# Reshaping a minibinder against PilZ

Our target was the type IV pilus assembly protein PilZ.

Target sequence: MDEQRDERRKLPRHRTLKSARIVFGNLSQVFDCIIRNASDEGVLLKVSDTLAIPEEFLLYIDADHIRRPARAVWRTEDQIGVRFTGPAESTLKKGG

Starting binder: QLSDSEAYRRAFYANAKTFKKAKSVERKRRVYRLALRSYKDHGGIDKKMKKALEEFAADIAAN

The predicted pose of the binder on its target:
């Protein structure tokens, strides 16, 4: 826990970075990313290769134990602006 | 909030700015593809964007 607080102090001060996974291809393709911003509409993702990511995918937010269907709206070299296209679904087994 | 069209326009000019900063042909080619996608997603008819893309392509070809 304390190590994650220290990492946040080294990153842009106005946001809490959250690890996520971009998943597509019938769950066979996985790319790690960082959520920089979140809003009711969607998220901003930092990704090392935005050209490898398709227009539609699932975003797994492991800290929250959810996944959401998502669409890439715009891209730069290392960022994807993402809009959610459906509700969050739990990634936990039943229970919770 | 931004419409999808306005988001595509902003992405185009962000990619155009990165293209102008890029120092390698390989980075220029990657960023060119991103700018081109933004242009097409915006509608593929904006004349200022098209002209900028032509200039970027000429820059790449000059290497």
């Amino acid at each position: 826990m304390d190590e994650q607080r220290d990492e946040r102090r080294k990153l842009p001060r106005h946001r809490t970075l959250k690890s996520a996974r971009i998943v597509f291809g019938n769950l066979s393709q996985v790319f790690d990313c960082i959520i920089r911003n979140a809003s009711d509409e969607g998220v901003l993702l930092k990704v090392s290769d935005t050209l490898a990511i398709p227009e539609e995918f699932l975003l797994y937010i492991d800290a929250d134990h959810i996944r959401r269907p998502a669409r890439a709206v715009w891209r730069t070299e290392d960022q994807i602006g993402v809009r959610f296209t459906g509700p969050a679904e739990s990634t936990l087994k039943k229970g919770g | 909030q931004l419409s999808d069209s306005e988001a595509y326009r902003r992405a185009f000019y962000a990619n155009a700015k990165t293209f102008k900063k890029a120092k390698s042909v390989e980075r220029k080619r990657r960023v060119y593809r991103l700018a081109l996608r933004s242009y097409k997603d915006h509608g593929g008819i904006d004349k200022k964007m098209k002209k900028a893309l032509e200039e970027f392509a000429a820059d790449i070809a000059a290497n």

Every structure and effect described here was predicted by a model, and none was verified by measurement.

## 1. Position 11

With leucine in place of the binder's Ala11, the predicted verdict for binding was impairment. This alanine, in the first helix, rested against the target's Trp74, and the mutant could not be placed reliably. Perhaps there was too little room for leucine. The starting binder remained our template, the best design so far.

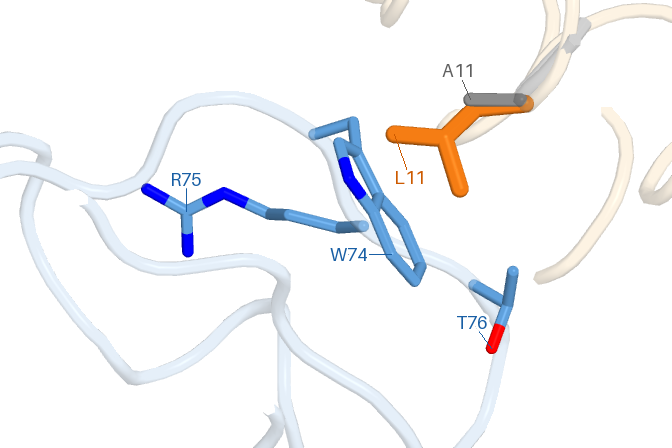
Leucine (orange) in place of Ala11 (gray), laid onto the template's pose, with target Trp74, Arg75 and Thr76 in blue. These views use one predicted model apiece and draw its polar contacts as dashes; the description keeps to bonds found in a majority of the models.

## 2. Positions 30, 34 and 37

For lysine in place of Arg30, histidine in place of Leu34 and phenylalanine in place of Arg37, predicted binding was far lower. All three sat in the binder's second helix. Arg30 had formed a salt bridge with target Glu77, Leu34 had nestled among target Leu51, Arg75, Thr76 and Glu77, and Arg37 had faced the like charge of target Arg75. No dependable complex emerged, and we could not single out a culprit.

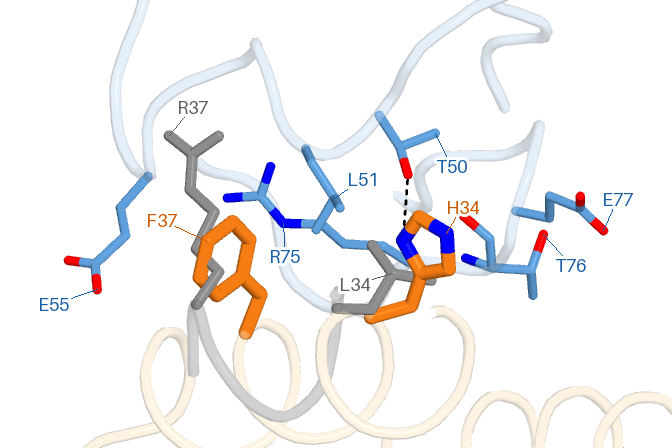
Histidine in place of Leu34 and phenylalanine in place of Arg37, with target Leu51, Glu55 and Arg75 to Glu77.

## 3. Position 33

Next came lysine in place of Arg33, predicted to be about indistinguishable from the template. The arginine had only grazed target Leu51, while the lysine lay against it. That closer contact brought no clear benefit, so we kept arginine.

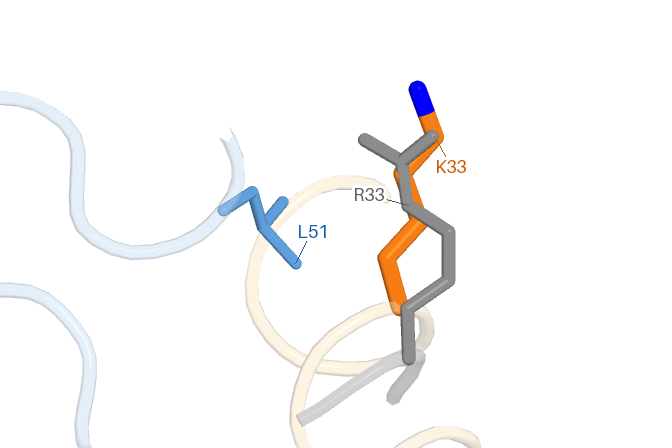
Lysine in place of Arg33, with target Leu51.

## 4. Position 15

When aspartate was introduced in place of Asn15, the computed verdict was severe impairment. From the first helix, the asparagine had hydrogen-bonded to the backbone of target Arg75. Aspartate has nearly the same shape, but it carries a charge and lacks the amide's hydrogen-bond donor. Either difference might explain why the model lost track of where the binder sat.

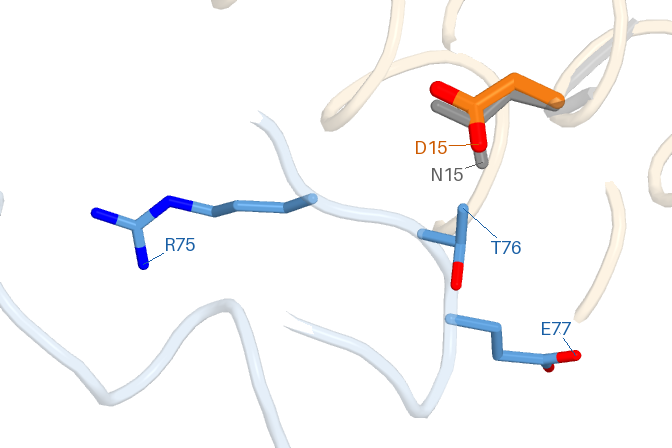
Aspartate in place of Asn15, laid onto the template's pose, with target Arg75, Thr76 and Glu77.

## 5. Position 41

For lysine in place of the binder's Asp41, modelled binding was higher. The aspartate, in the second helix, had made no lasting contact. Lysine formed a salt bridge with target Glu55 and hydrogen-bonded to the backbone of target Ala72 and Val73. A long, positive side chain plausibly suited this patch better than a short acid. The binder's Arg37 also gained a salt bridge to target Glu55 and settled against target Arg75. This design became the template.

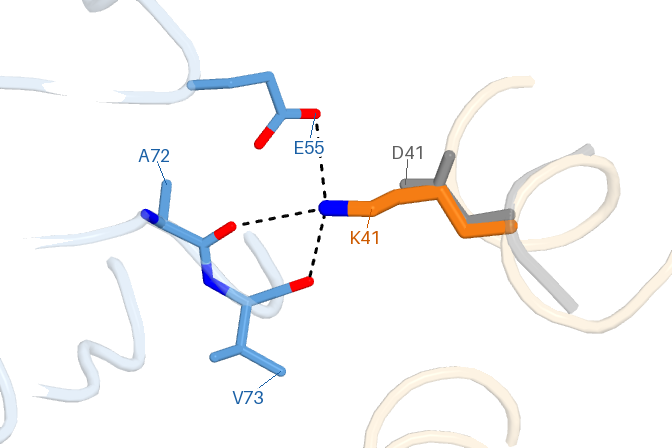
Lysine in place of Asp41, with target Glu55, Ala72 and Val73.

## 6. Positions 18, 27 and 30

Then came valine in place of Thr18, methionine in place of Arg27 and isoleucine in place of Arg30, together predicted to bind far more loosely than the template. Thr18 had merely brushed target Glu77, but both arginines had formed salt bridges with it. Nonpolar replacements could not answer that charge, a possible reason why no convincing complex appeared.

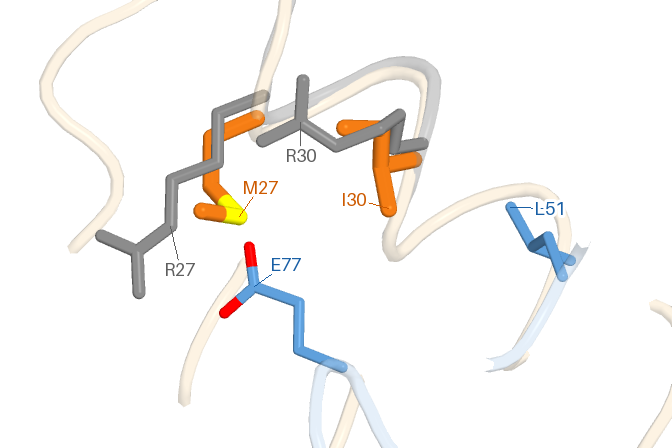
Methionine in place of Arg27 and isoleucine in place of Arg30, laid onto the template's pose, with target Leu51 and Glu77.

## 7. Position 30

With valine in place of Arg30, the predicted verdict was severe impairment. Here a single mutation was enough to leave the binder's placement uncertain. Valine presumably lacked both the reach and the charge that had let arginine pair with target Glu77.

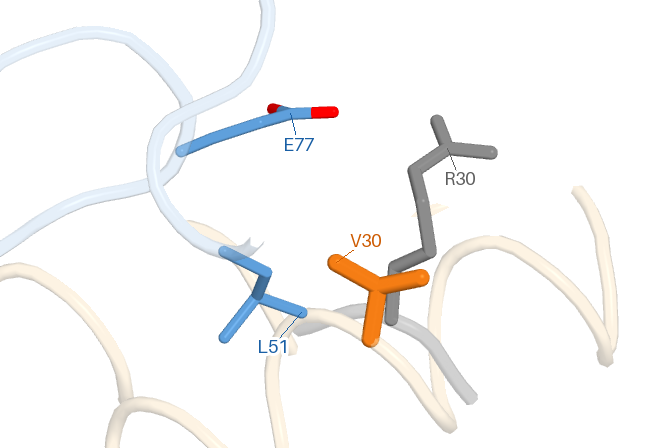
Valine in place of Arg30, with target Leu51 and Glu77.

## 8. Positions 1, 18 and 30

For asparagine in place of Gln1, aspartate in place of Thr18 and lysine in place of Arg30, computed binding was far lower. Gln1, at the binder's tip, had only skimmed target Glu41. Aspartate may have repelled target Glu77, and lysine may not have reproduced arginine's bridge to it. Without a trustworthy structure, both remained guesses.

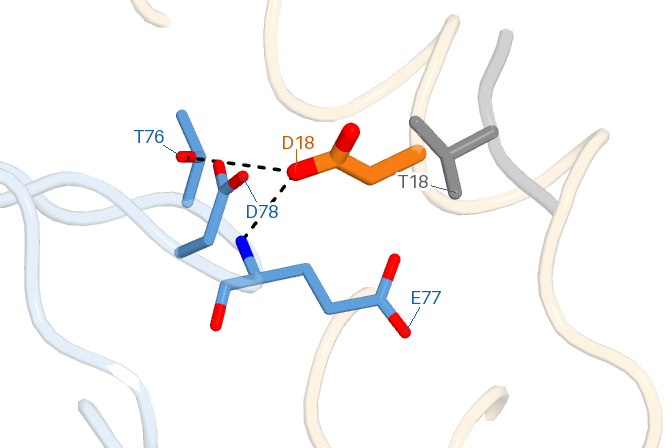
Aspartate in place of Thr18, with target Thr76, Glu77 and Asp78.

## 9. Positions 1, 4 and 30

Arginine in place of Gln1, glutamate in place of Asp4 and phenylalanine in place of Arg30 gave a design expected to be far looser than the template. Asp4, in the first helix, had paired with target Arg83, and Arg30 with target Glu77. The model found no settled arrangement. Losing Arg30 was again a suspect, though its share could not be separated out.

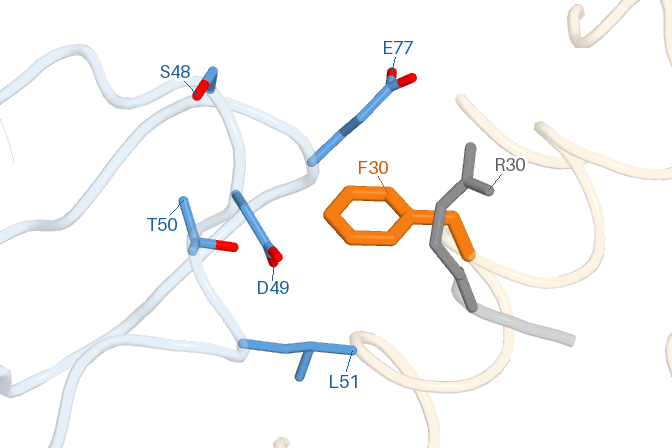
Phenylalanine in place of Arg30, with target Ser48 to Leu51 and Glu77.

## 10. Positions 15, 31 and 55

When leucines were introduced in place of the binder's Asn15, Val31 and Glu55, the modelled verdict was severe impairment. The binder's Glu55, in the third helix, had no stable partner on the target, while Val31 had leaned on target Glu77. Leucine could not make Asn15's hydrogen bond to the target backbone, which may have contributed to the uncertain placement.

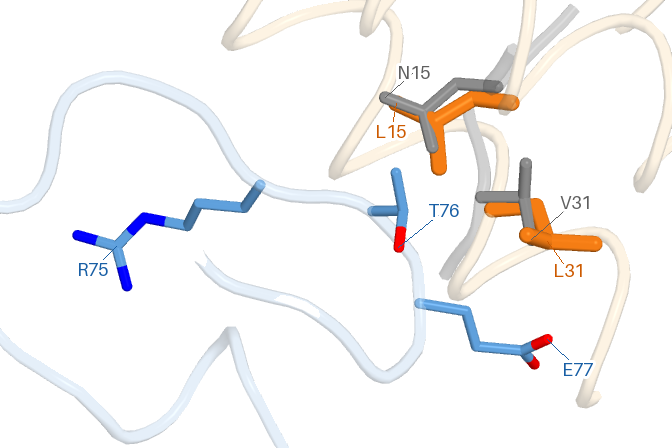
Leucines in place of Asn15 and Val31, with target Arg75, Thr76 and Glu77.

## 11. Position 8

For arginine in place of Tyr8, predicted binding was far higher. The tyrosine, in the first helix, had lain against target Val73. Arginine kept that contact and added a hydrogen bond to the same residue's backbone, while the binder's Asp4 also came to rest on that valine. The new charge sat close to target Arg71, but the gains apparently outweighed any repulsion. This became the template, carrying Arg8 and Lys41.

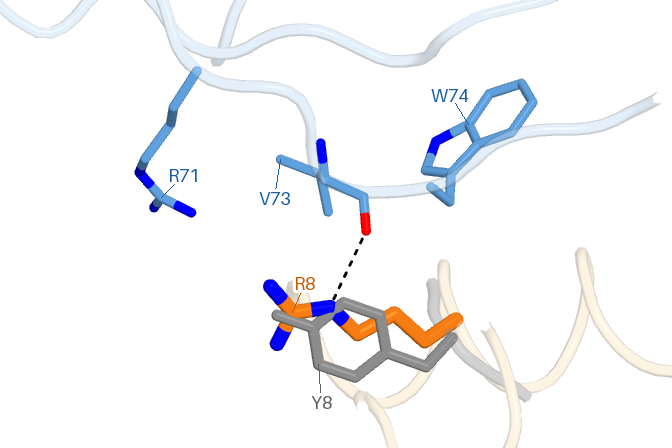
Arginine in place of Tyr8, with target Arg71, Val73 and Trp74.

## 12. Positions 1, 4 and 14

Next were phenylalanine in place of Gln1, alanine in place of Asp4 and leucine in place of Ala14, predicted to be far looser than the template. Gln1 and Ala14 had made only glancing contact with target Glu41 and Thr76, respectively. Asp4, however, had bridged target Arg71 and Arg83. Removing that acid was a plausible, though unproven, reason why no reliable complex emerged.

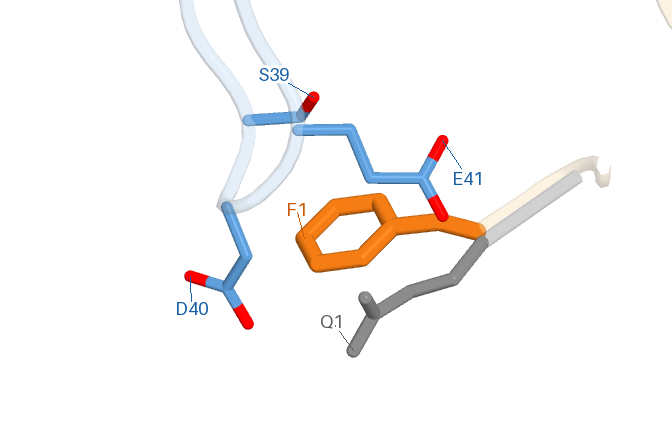
Phenylalanine in place of Gln1, laid onto the template's pose, with target Ser39, Asp40 and Glu41.

## 13. Position 4

With glutamate in place of Asp4, the computed verdict was severe impairment. The aspartate had paired with target Arg71 and Arg83 and touched target Val73. Glutamate kept the charge and added just one methylene group, yet the binder's position became doubtful. The contacts did not explain so large a loss.

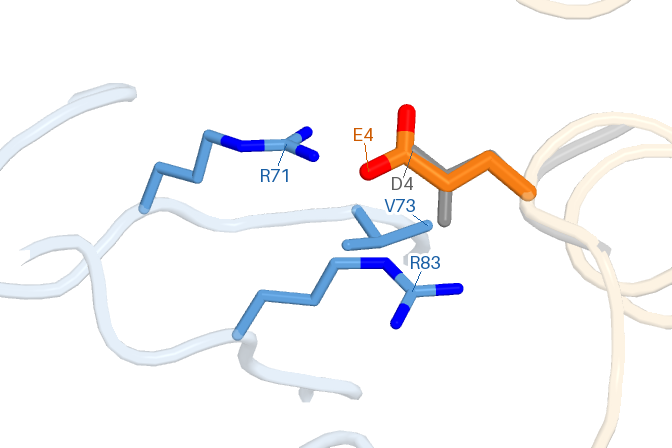
Glutamate in place of Asp4, laid onto the template's pose, with target Arg71, Val73 and Arg83.

## 14. Position 34

For serine in place of Leu34, expected binding was far lower. The leucine had fitted between target Leu51 and the target's stretch from Arg75 to Glu77. Small, polar serine probably left that space unfilled, and the model could not seat the binder with any certainty.

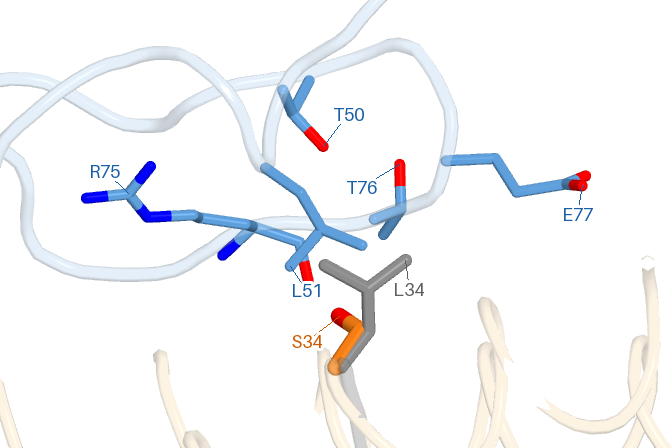
Serine in place of Leu34, laid onto the template's pose, with target Thr50, Leu51 and Arg75 to Glu77.

## 15. Position 15

Then came glutamate in place of Asn15, modelled as far looser than the template. The asparagine had bonded to the backbone of target Arg75 and rested against target Thr76. Like aspartate, glutamate offered no side-chain donor, which may be why it too gave no credible complex.

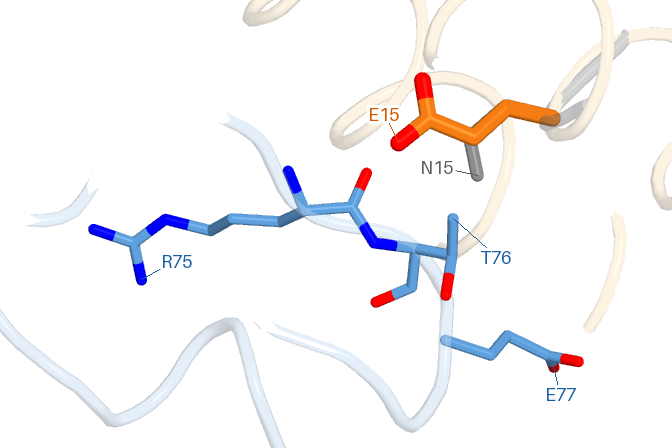
Glutamate in place of Asn15, laid onto the template's pose, with target Arg75, Thr76 and Glu77.

## 16. Position 33

When valine was introduced in place of Arg33, the predicted verdict was essentially no change. Both side chains lay against target Leu51, so this contact seemed not to need a charge. The binder's Arg37 lost its salt bridge to target Glu55 at no evident net cost. The template kept Arg33.

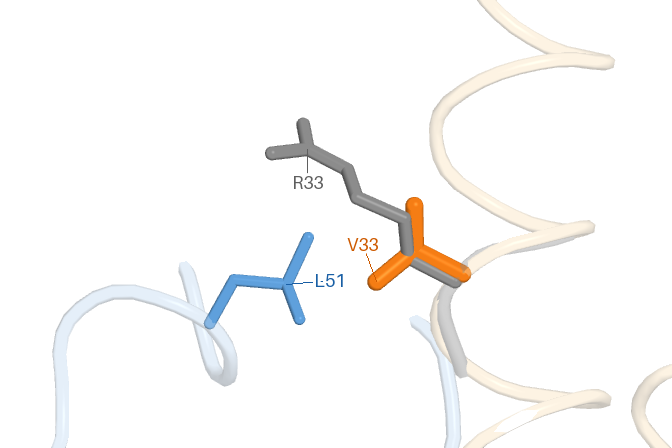
Valine in place of Arg33, with target Leu51.

## 17. Position 15

For isoleucine in place of Asn15, computed binding was far lower. Once more the binder could not be located reliably. Since isoleucine is neutral, charge alone could not explain the losses here. Every replacement had removed the amide that bonded to the backbone of target Arg75, making that the likeliest common cause.

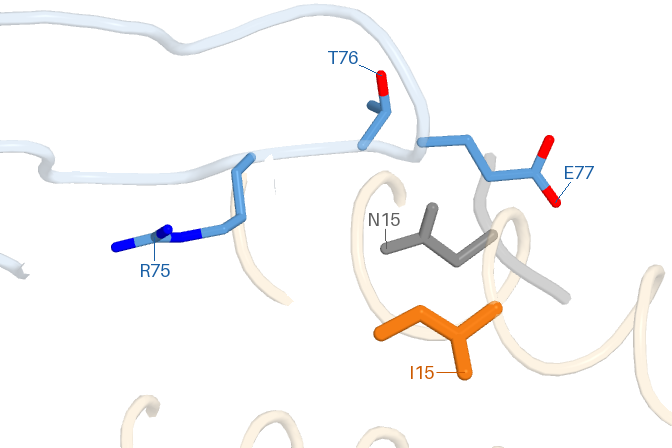
Isoleucine in place of Asn15, with target Arg75, Thr76 and Glu77.

## 18. Positions 4, 37 and 42

Glutamate in place of Asp4, tryptophan in place of Arg37 and leucine in place of His42 gave a design predicted to bind more tightly than the template. Arg37 had bridged target Glu55, but beside the like charge of target Arg75. Tryptophan spread its neutral rings across target Glu55, Ala72, Val73, Trp74 and Arg75. Glu4 retained the aspartate's contacts, and position 42 made no lasting contact before or after.

The tryptophan offered a tempting explanation, but no design isolated it. Nor did the contacts reveal why Glu4, so costly alone, was tolerated here. All three mutations were kept.

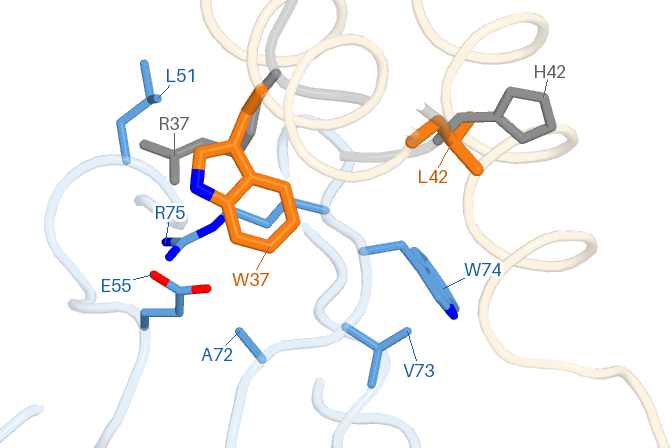
Tryptophan in place of Arg37 and leucine in place of His42, with target Leu51, Glu55 and Ala72 to Arg75.

## What the predictions favored

Design 18 was the best overall, with a confidently modelled interface and far better predicted binding than the start. It carried Glu4, Arg8, Trp37, Lys41 and Leu42.

Final binder: QLSESEARRRAFYANAKTFKKAKSVERKRRVYRLALWSYKKLGGIDKKMKKALEEFAADIAAN

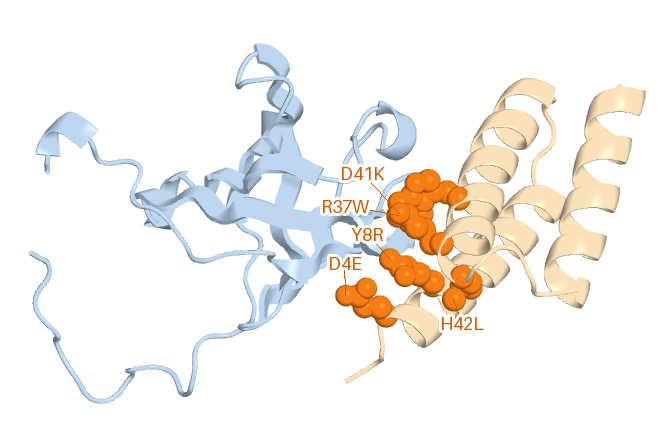
The whole final complex, with the target pale blue, the binder pale orange and side chains that differ from the start as orange spheres.

So what did PilZ want? The predictions favored hydrogen-bond donors facing the backbone of its strand: the binder's Arg8 for target Val73, and the binder's Asn15 for target Arg75. They also favored a small alanine at binder position 11 against target Trp74, and a hydrophobic leucine at 34 beside target Leu51. The best design added a broad aromatic at 37.

Around these sat complementary charges: an acid at binder position 4 for target Arg71 and Arg83, lysine at 41 for target Glu55, and arginine at 27 for target Glu77. Arginine was favored at 30 too, although in the final complex it lay against target Leu51 without its earlier salt bridge, so charge may not have been its only contribution. Position 33 tolerated both lysine and valine.

The predictions argued against replacing the binder's Asn15 or Arg30, crowding position 11, or making position 34 small and polar. They also urged caution in lengthening the acid at position 4, which was tolerated only alongside Trp37 and Leu42.